Researcher: The target is a bacterial head-tail adaptor protein: MPAFSGALDLLFADPNLAQEAWHRDSEGQFTRIRIIMRRNDDVTTFGAARLVSETLRFDVRVSELPAPRPDEQILLGEETFLIQGEPIRDRERLIWTIEAAPA

The starting binder is an antibody Fv: VH: QVQLVQSGAEVRKPGASVKVSCKASGDSISNYWISWVRQAPGQGLEWMGGIFPAADFTNYAQAFQGRVTITANESTSTAYMELSSLRSEDTAIYYCARDGDRIPGMAYWGAGTLVTVSS VL: DIQMTQSPSTLSASIGDRVTITCRASEGISSYLAWYQQKPGKAPKLLIYKASNLASGAPSRFSGSGSGTDFTLTISSLQPDDFATYYCQQTYLLPYTFGGGTKLEIK

Where does it sit?

Modeller: Mainly on strands carrying Trp22, Phe30 and Leu75, and on loops bearing Ser26, Glu27 and Glu78. H: and L: mark the antibody's heavy and light chains, each numbered sequentially; unprefixed residues are the target's. Every structure and outcome here comes from a prediction model, with nothing measured in a lab.

Researcher: What does H:F57Y + H:D101W + H:R102Y do?

Modeller: Predicted affinity holds about level, in a different pose. H:Phe57 lies against Leu75 and Gly77 through Glu79, whereas H:Tyr57 meets Arg24, Phe30 and Leu75 and hydrogen-bonds to Gln73. H:Trp101 finds broad contact around Trp22, perhaps offsetting the lost salt bridge from H:Arg102 to Glu27.

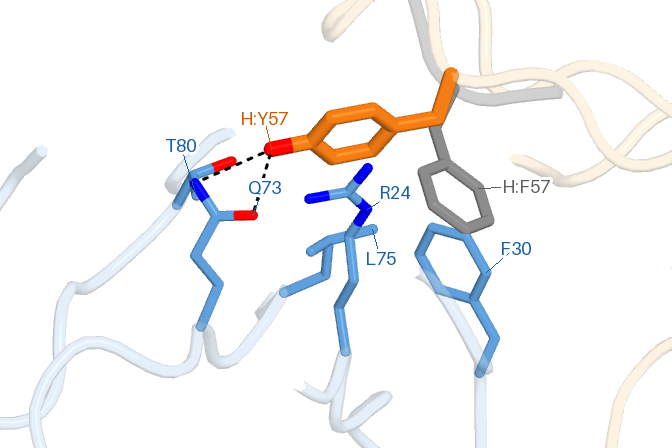
H:F57Y near Arg24, Phe30, Gln73 and Leu75, with the old binder laid onto the new pose, the old side chain gray, the new orange and target residues blue. Here and below, any dashes link polar atoms that lie close in one sampled model; the text goes by what most predictions agree on, which may be fewer bonds.

Researcher: And H:A55M + H:F57V + H:R102G?

Modeller: A large predicted loss, with no reliable pose. H:Ala55 originally touches Trp22, where methionine may be crowded, while valine and glycine remove an aromatic ring and a charge. Any of these could matter.

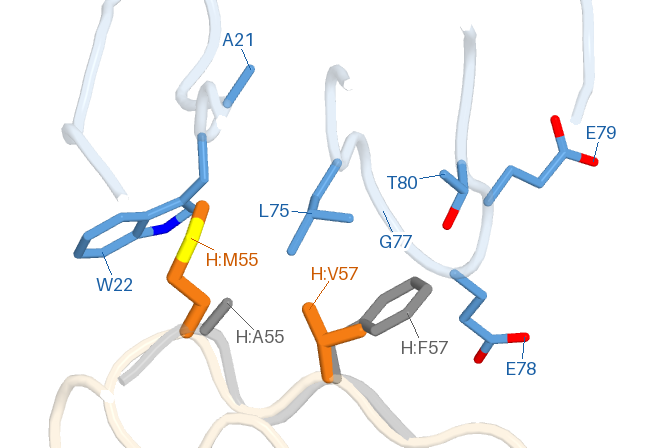
H:F57V and H:A55M near Trp22, Leu75 and Glu78, with the variant laid onto the earlier pose.

Researcher: What about H:N31Y?

Modeller: No real change is predicted. In CDR-H1, asparagine only grazes Trp22; tyrosine rests against it, but the pose shifts and the added contact brings no evident benefit.

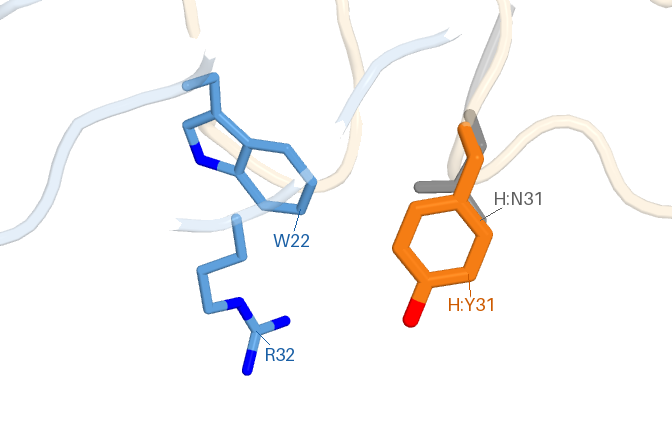
H:N31Y beside Trp22 and Arg32.

Researcher: H:N31H + H:R102G + L:Y96S?

Modeller: About equal by the score, in another pose. H:His31 meets Glu78, H:Gly102 gives up the Glu27 salt bridge, and L:Ser96 loses tyrosine's faint touch on Arg24. The starting sequence remains the working design.

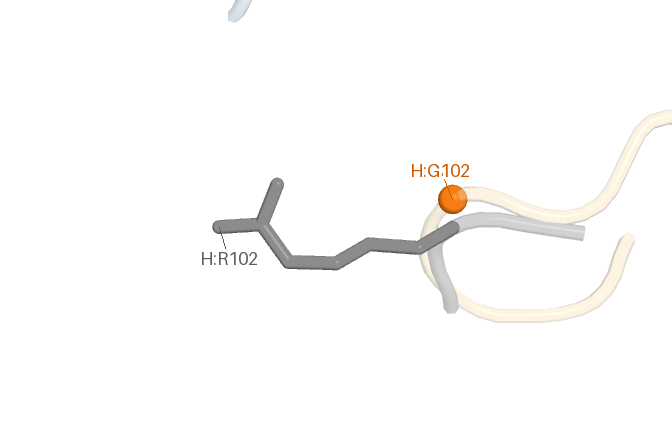
H:R102G, with the old binder laid onto the new pose and no target residue near enough to draw.

Researcher: How does H:A54I + H:A55P + L:K50P fare?

Modeller: It is expected to hurt. The binder moves, and the replacements for both CDR-H2 alanines leave Trp22, merely brushing Glu78 and Leu75. Proline also cannot make the hydrogen bonds that L:Lys50 gives Ser26. Either loss could contribute.

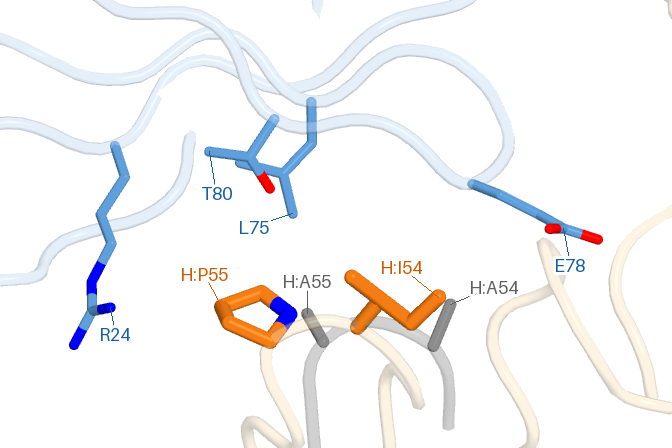
H:A54I and H:A55P near Leu75 and Glu78, with the old binder laid onto the new pose.

Researcher: What happens with H:I34L?

Modeller: Predicted affinity is essentially unchanged. Neither side chain keeps contact with the target, although H:Arg102 picks up a hydrogen bond to Gln29.

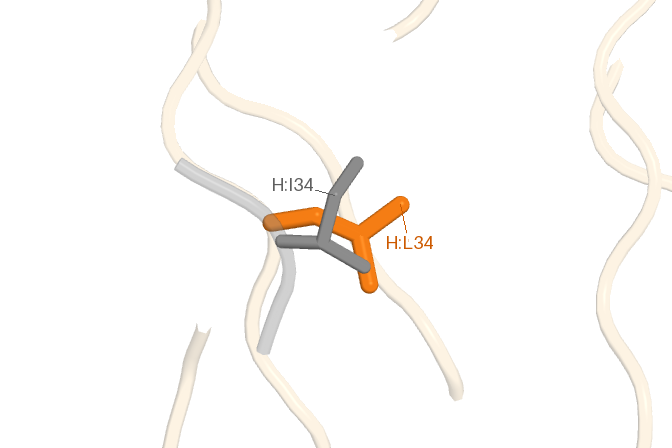
H:I34L, with no target residue near enough to draw.

Researcher: And H:N31Y + L:N53R + L:Y92K?

Modeller: This variant is predicted to bind more tightly and becomes the working design. H:Tyr31 rests on Trp22. L:Arg53 makes a salt bridge to Glu27 where asparagine has no stable contact, and L:Lys50 now makes one too. L:Lys92 gives up tyrosine's packing on Leu82 but keeps the backbone hydrogen bond to Gln73. Since H:N31Y alone is neutral, added positive charge near acidic residues is a plausible explanation, though neither light-chain substitution is isolated.

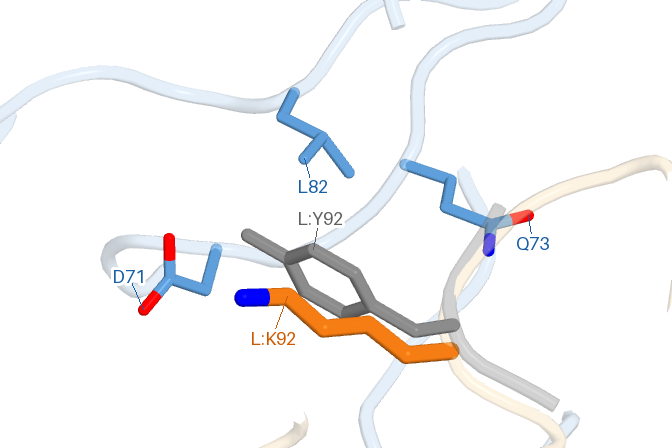
L:Y92K beside Asp71, Gln73 and Leu82.

Researcher: What does H:F57L do?

Modeller: Predicted affinity decreases sharply, and no dependable pose emerges. Leucine is still hydrophobic, so the surface formed by Leu75, Glu78 and Glu79 probably needs the reach and flat face of a ring.

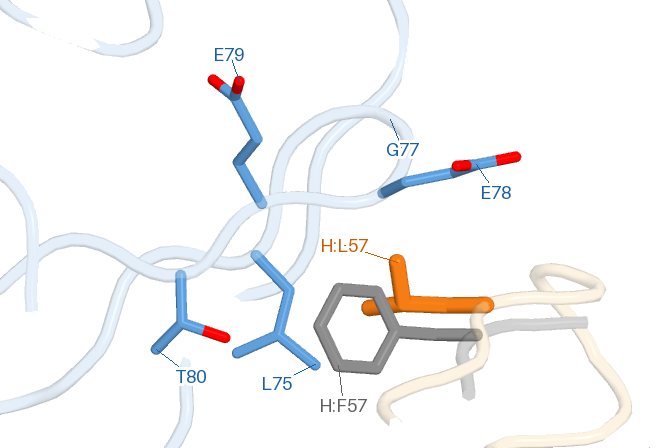
H:F57L beside Leu75, Gly77, Glu78 and Glu79.

Researcher: H:Y31P + H:F52I + L:K92L?

Modeller: Far inferior by the score, with a changed pose. H:Pro31 and H:Ile52 leave Trp22, and the latter also leaves Phe30. L:Leu92 trades Gln73 for Thr31 and a backbone hydrogen bond with Arg32. These new contacts apparently cannot replace the grip on the target's aromatic rings.

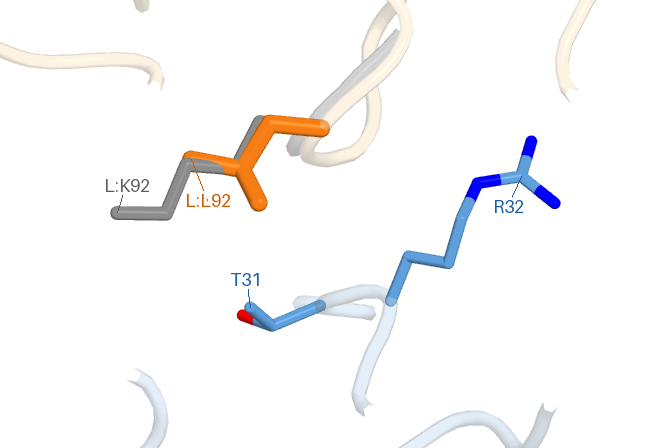
L:K92L near Thr31 and Arg32, with the old binder laid onto the new pose.

Researcher: What about H:P104R + L:Y32W + L:L93F?

Modeller: It is expected to hurt badly, and the pose becomes uncertain. The original residues sit against Glu27, Ser26, and Leu82 with Ala103, respectively. All three replacements are bulkier, so crowding is possible.

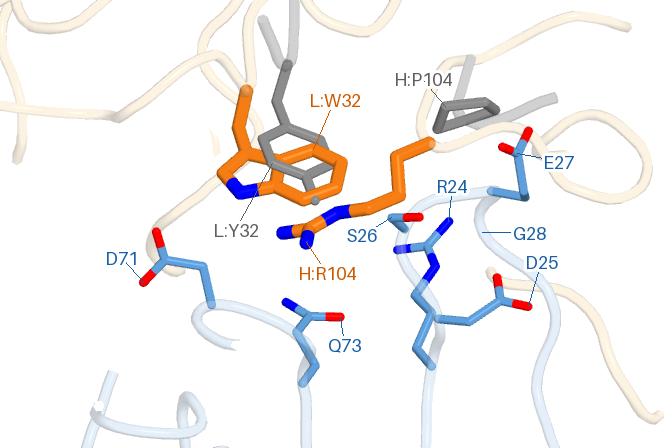
H:P104R and L:Y32W near Arg24, Ser26 and Glu27.

Researcher: And H:S30T + H:I34L + H:D101Y?

Modeller: A predicted gain, and all three enter the working design. H:Thr30 and H:Leu34 make no lasting target contact. In CDR-H3, H:Tyr101 lies against Gln29, which aspartate scarcely reaches, and H:Trp33 now meets Phe30. Replacing a negative charge with a ring near this acidic loop may help, but the credit remains shared.

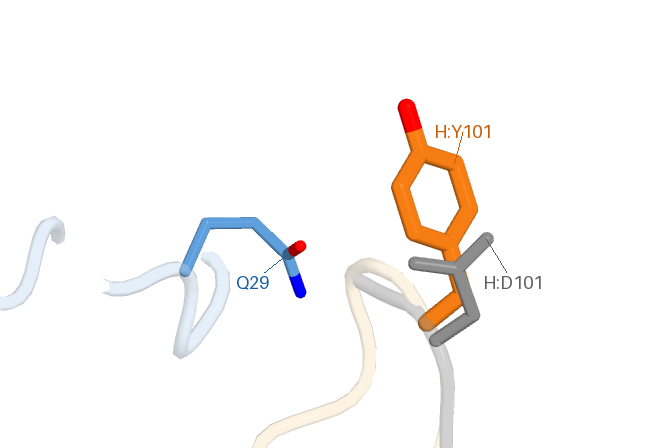
H:D101Y beside Gln29.

Researcher: How about H:F57S + L:Y32H + L:L93I?

Modeller: Much weaker binding is predicted, with no trustworthy pose. Serine removes the ring over Leu75, consistent with the leucine result, though altered packing at Ser26 and Leu82 could also contribute.

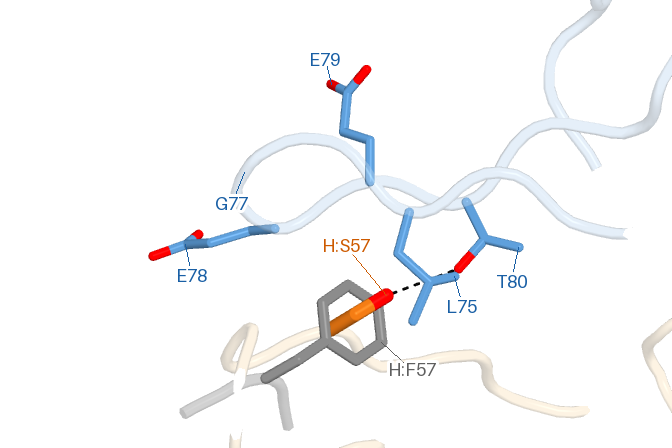
H:F57S beside Leu75, Gly77, Glu78 and Glu79.

Researcher: H:Y31D + H:F52L + H:P53A?

Modeller: The score is about the same, so the working design stands. H:Asp31 only skims Trp22 and Phe30, while H:Leu52 holds both but releases Leu75. Position H:53 stays out of contact. Arg24 exchanges its salt bridge with H:Asp99 and hydrogen bond with L:Tyr96 for a hydrogen bond to the L:Thr91 backbone.

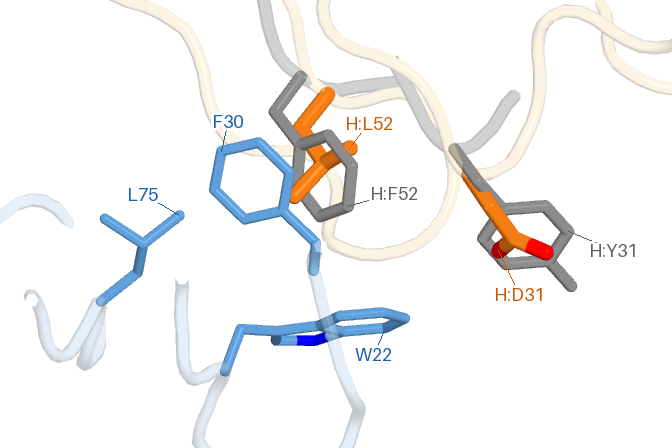
H:F52L and H:Y31D beside Trp22, Phe30 and Leu75.

Researcher: What does H:Y31N + H:R102G + L:K92R do?

Modeller: Predicted affinity falls steeply, leaving no convincing pose. The substitutions remove the ring on Trp22 and the side chain against Glu27 and Gln29, and alter a lysine that now forms a salt bridge with Asp71. Their effects cannot be separated.

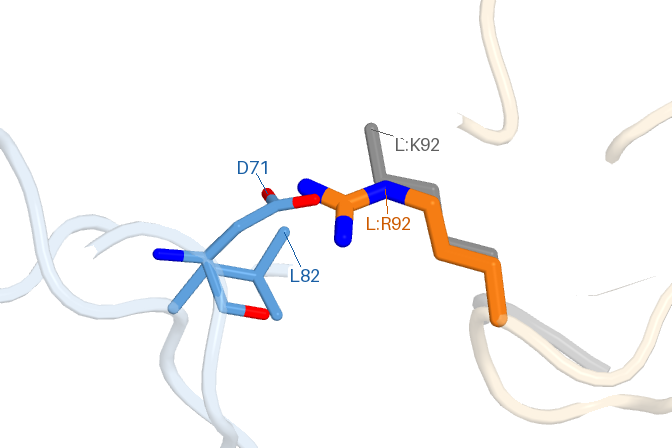
L:K92R near Asp71 and Leu82, with the variant laid onto the earlier pose.

Researcher: And H:F52L alone?

Modeller: Predicted affinity increases, and it is kept. Leucine again retains Trp22 and Phe30 while releasing Leu75. Arg24 again leaves H:Asp99 and L:Tyr96, now hydrogen-bonding to the backbones of both L:Thr91 and L:Lys92. The smaller side chain may let the interface settle better. This suggests that H:Y31D, H:P53A or both cancel its benefit in the combined variant.

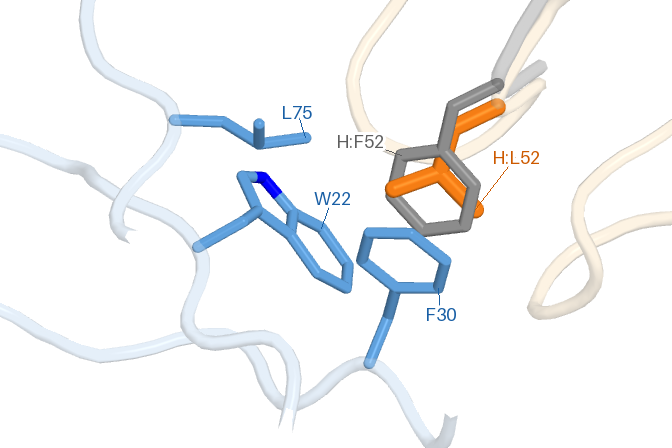
H:F52L beside Trp22, Phe30 and Leu75.

Researcher: Which design is best overall?

Modeller: The one carrying H:S30T + H:N31Y + H:I34L + H:F52L + H:D101Y + L:N53R + L:Y92K. It is far superior to the start by the score, with a confidently predicted interface: VH: QVQLVQSGAEVRKPGASVKVSCKASGDSITYYWLSWVRQAPGQGLEWMGGILPAADFTNYAQAFQGRVTITANESTSTAYMELSSLRSEDTAIYYCARDGYRIPGMAYWGAGTLVTVSS VL: DIQMTQSPSTLSASIGDRVTITCRASEGISSYLAWYQQKPGKAPKLLIYKASRLASGAPSRFSGSGSGTDFTLTISSLQPDDFATYYCQQTKLLPYTFGGGTKLEIK

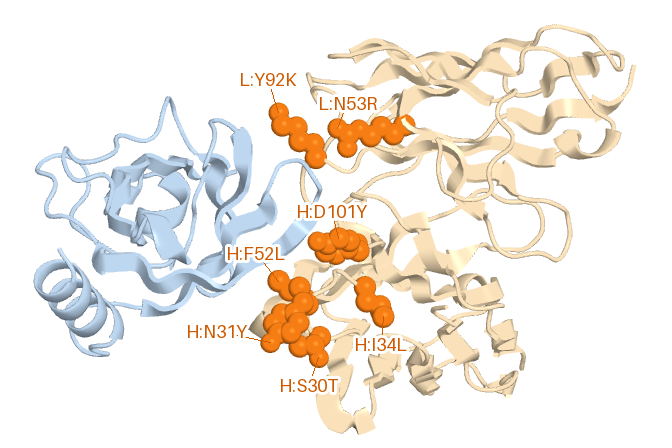
The final complex, with the target pale blue, the binder pale orange and the changed side chains as orange spheres.

Researcher: What does this target want from a binder?

Modeller: The predictions favor hydrophobic cover for Trp22 and Phe30, supplied by H:Tyr31, H:Trp33, H:Leu52 and the small alanines at H:54 and H:55. They favor an aromatic ring at H:57 over Leu75, and the best design has another at H:101 against Gln29. Positive side chains suit the acidic spots: L:Lys50 and L:Arg53 at Glu27, and L:Lys92 at Asp71. Backbone hydrogen bonds from CDR-H3 to Glu27 and from CDR-L3 to Arg24 and Gln73 complete the fit.

The clearest thing to avoid is losing the ring at H:57. Prolines at H:31, H:55 or L:50 and extra bulk at H:54, H:55, H:104, L:32 or L:93 also accompany predicted losses, but only in combinations, so those cautions are less certain.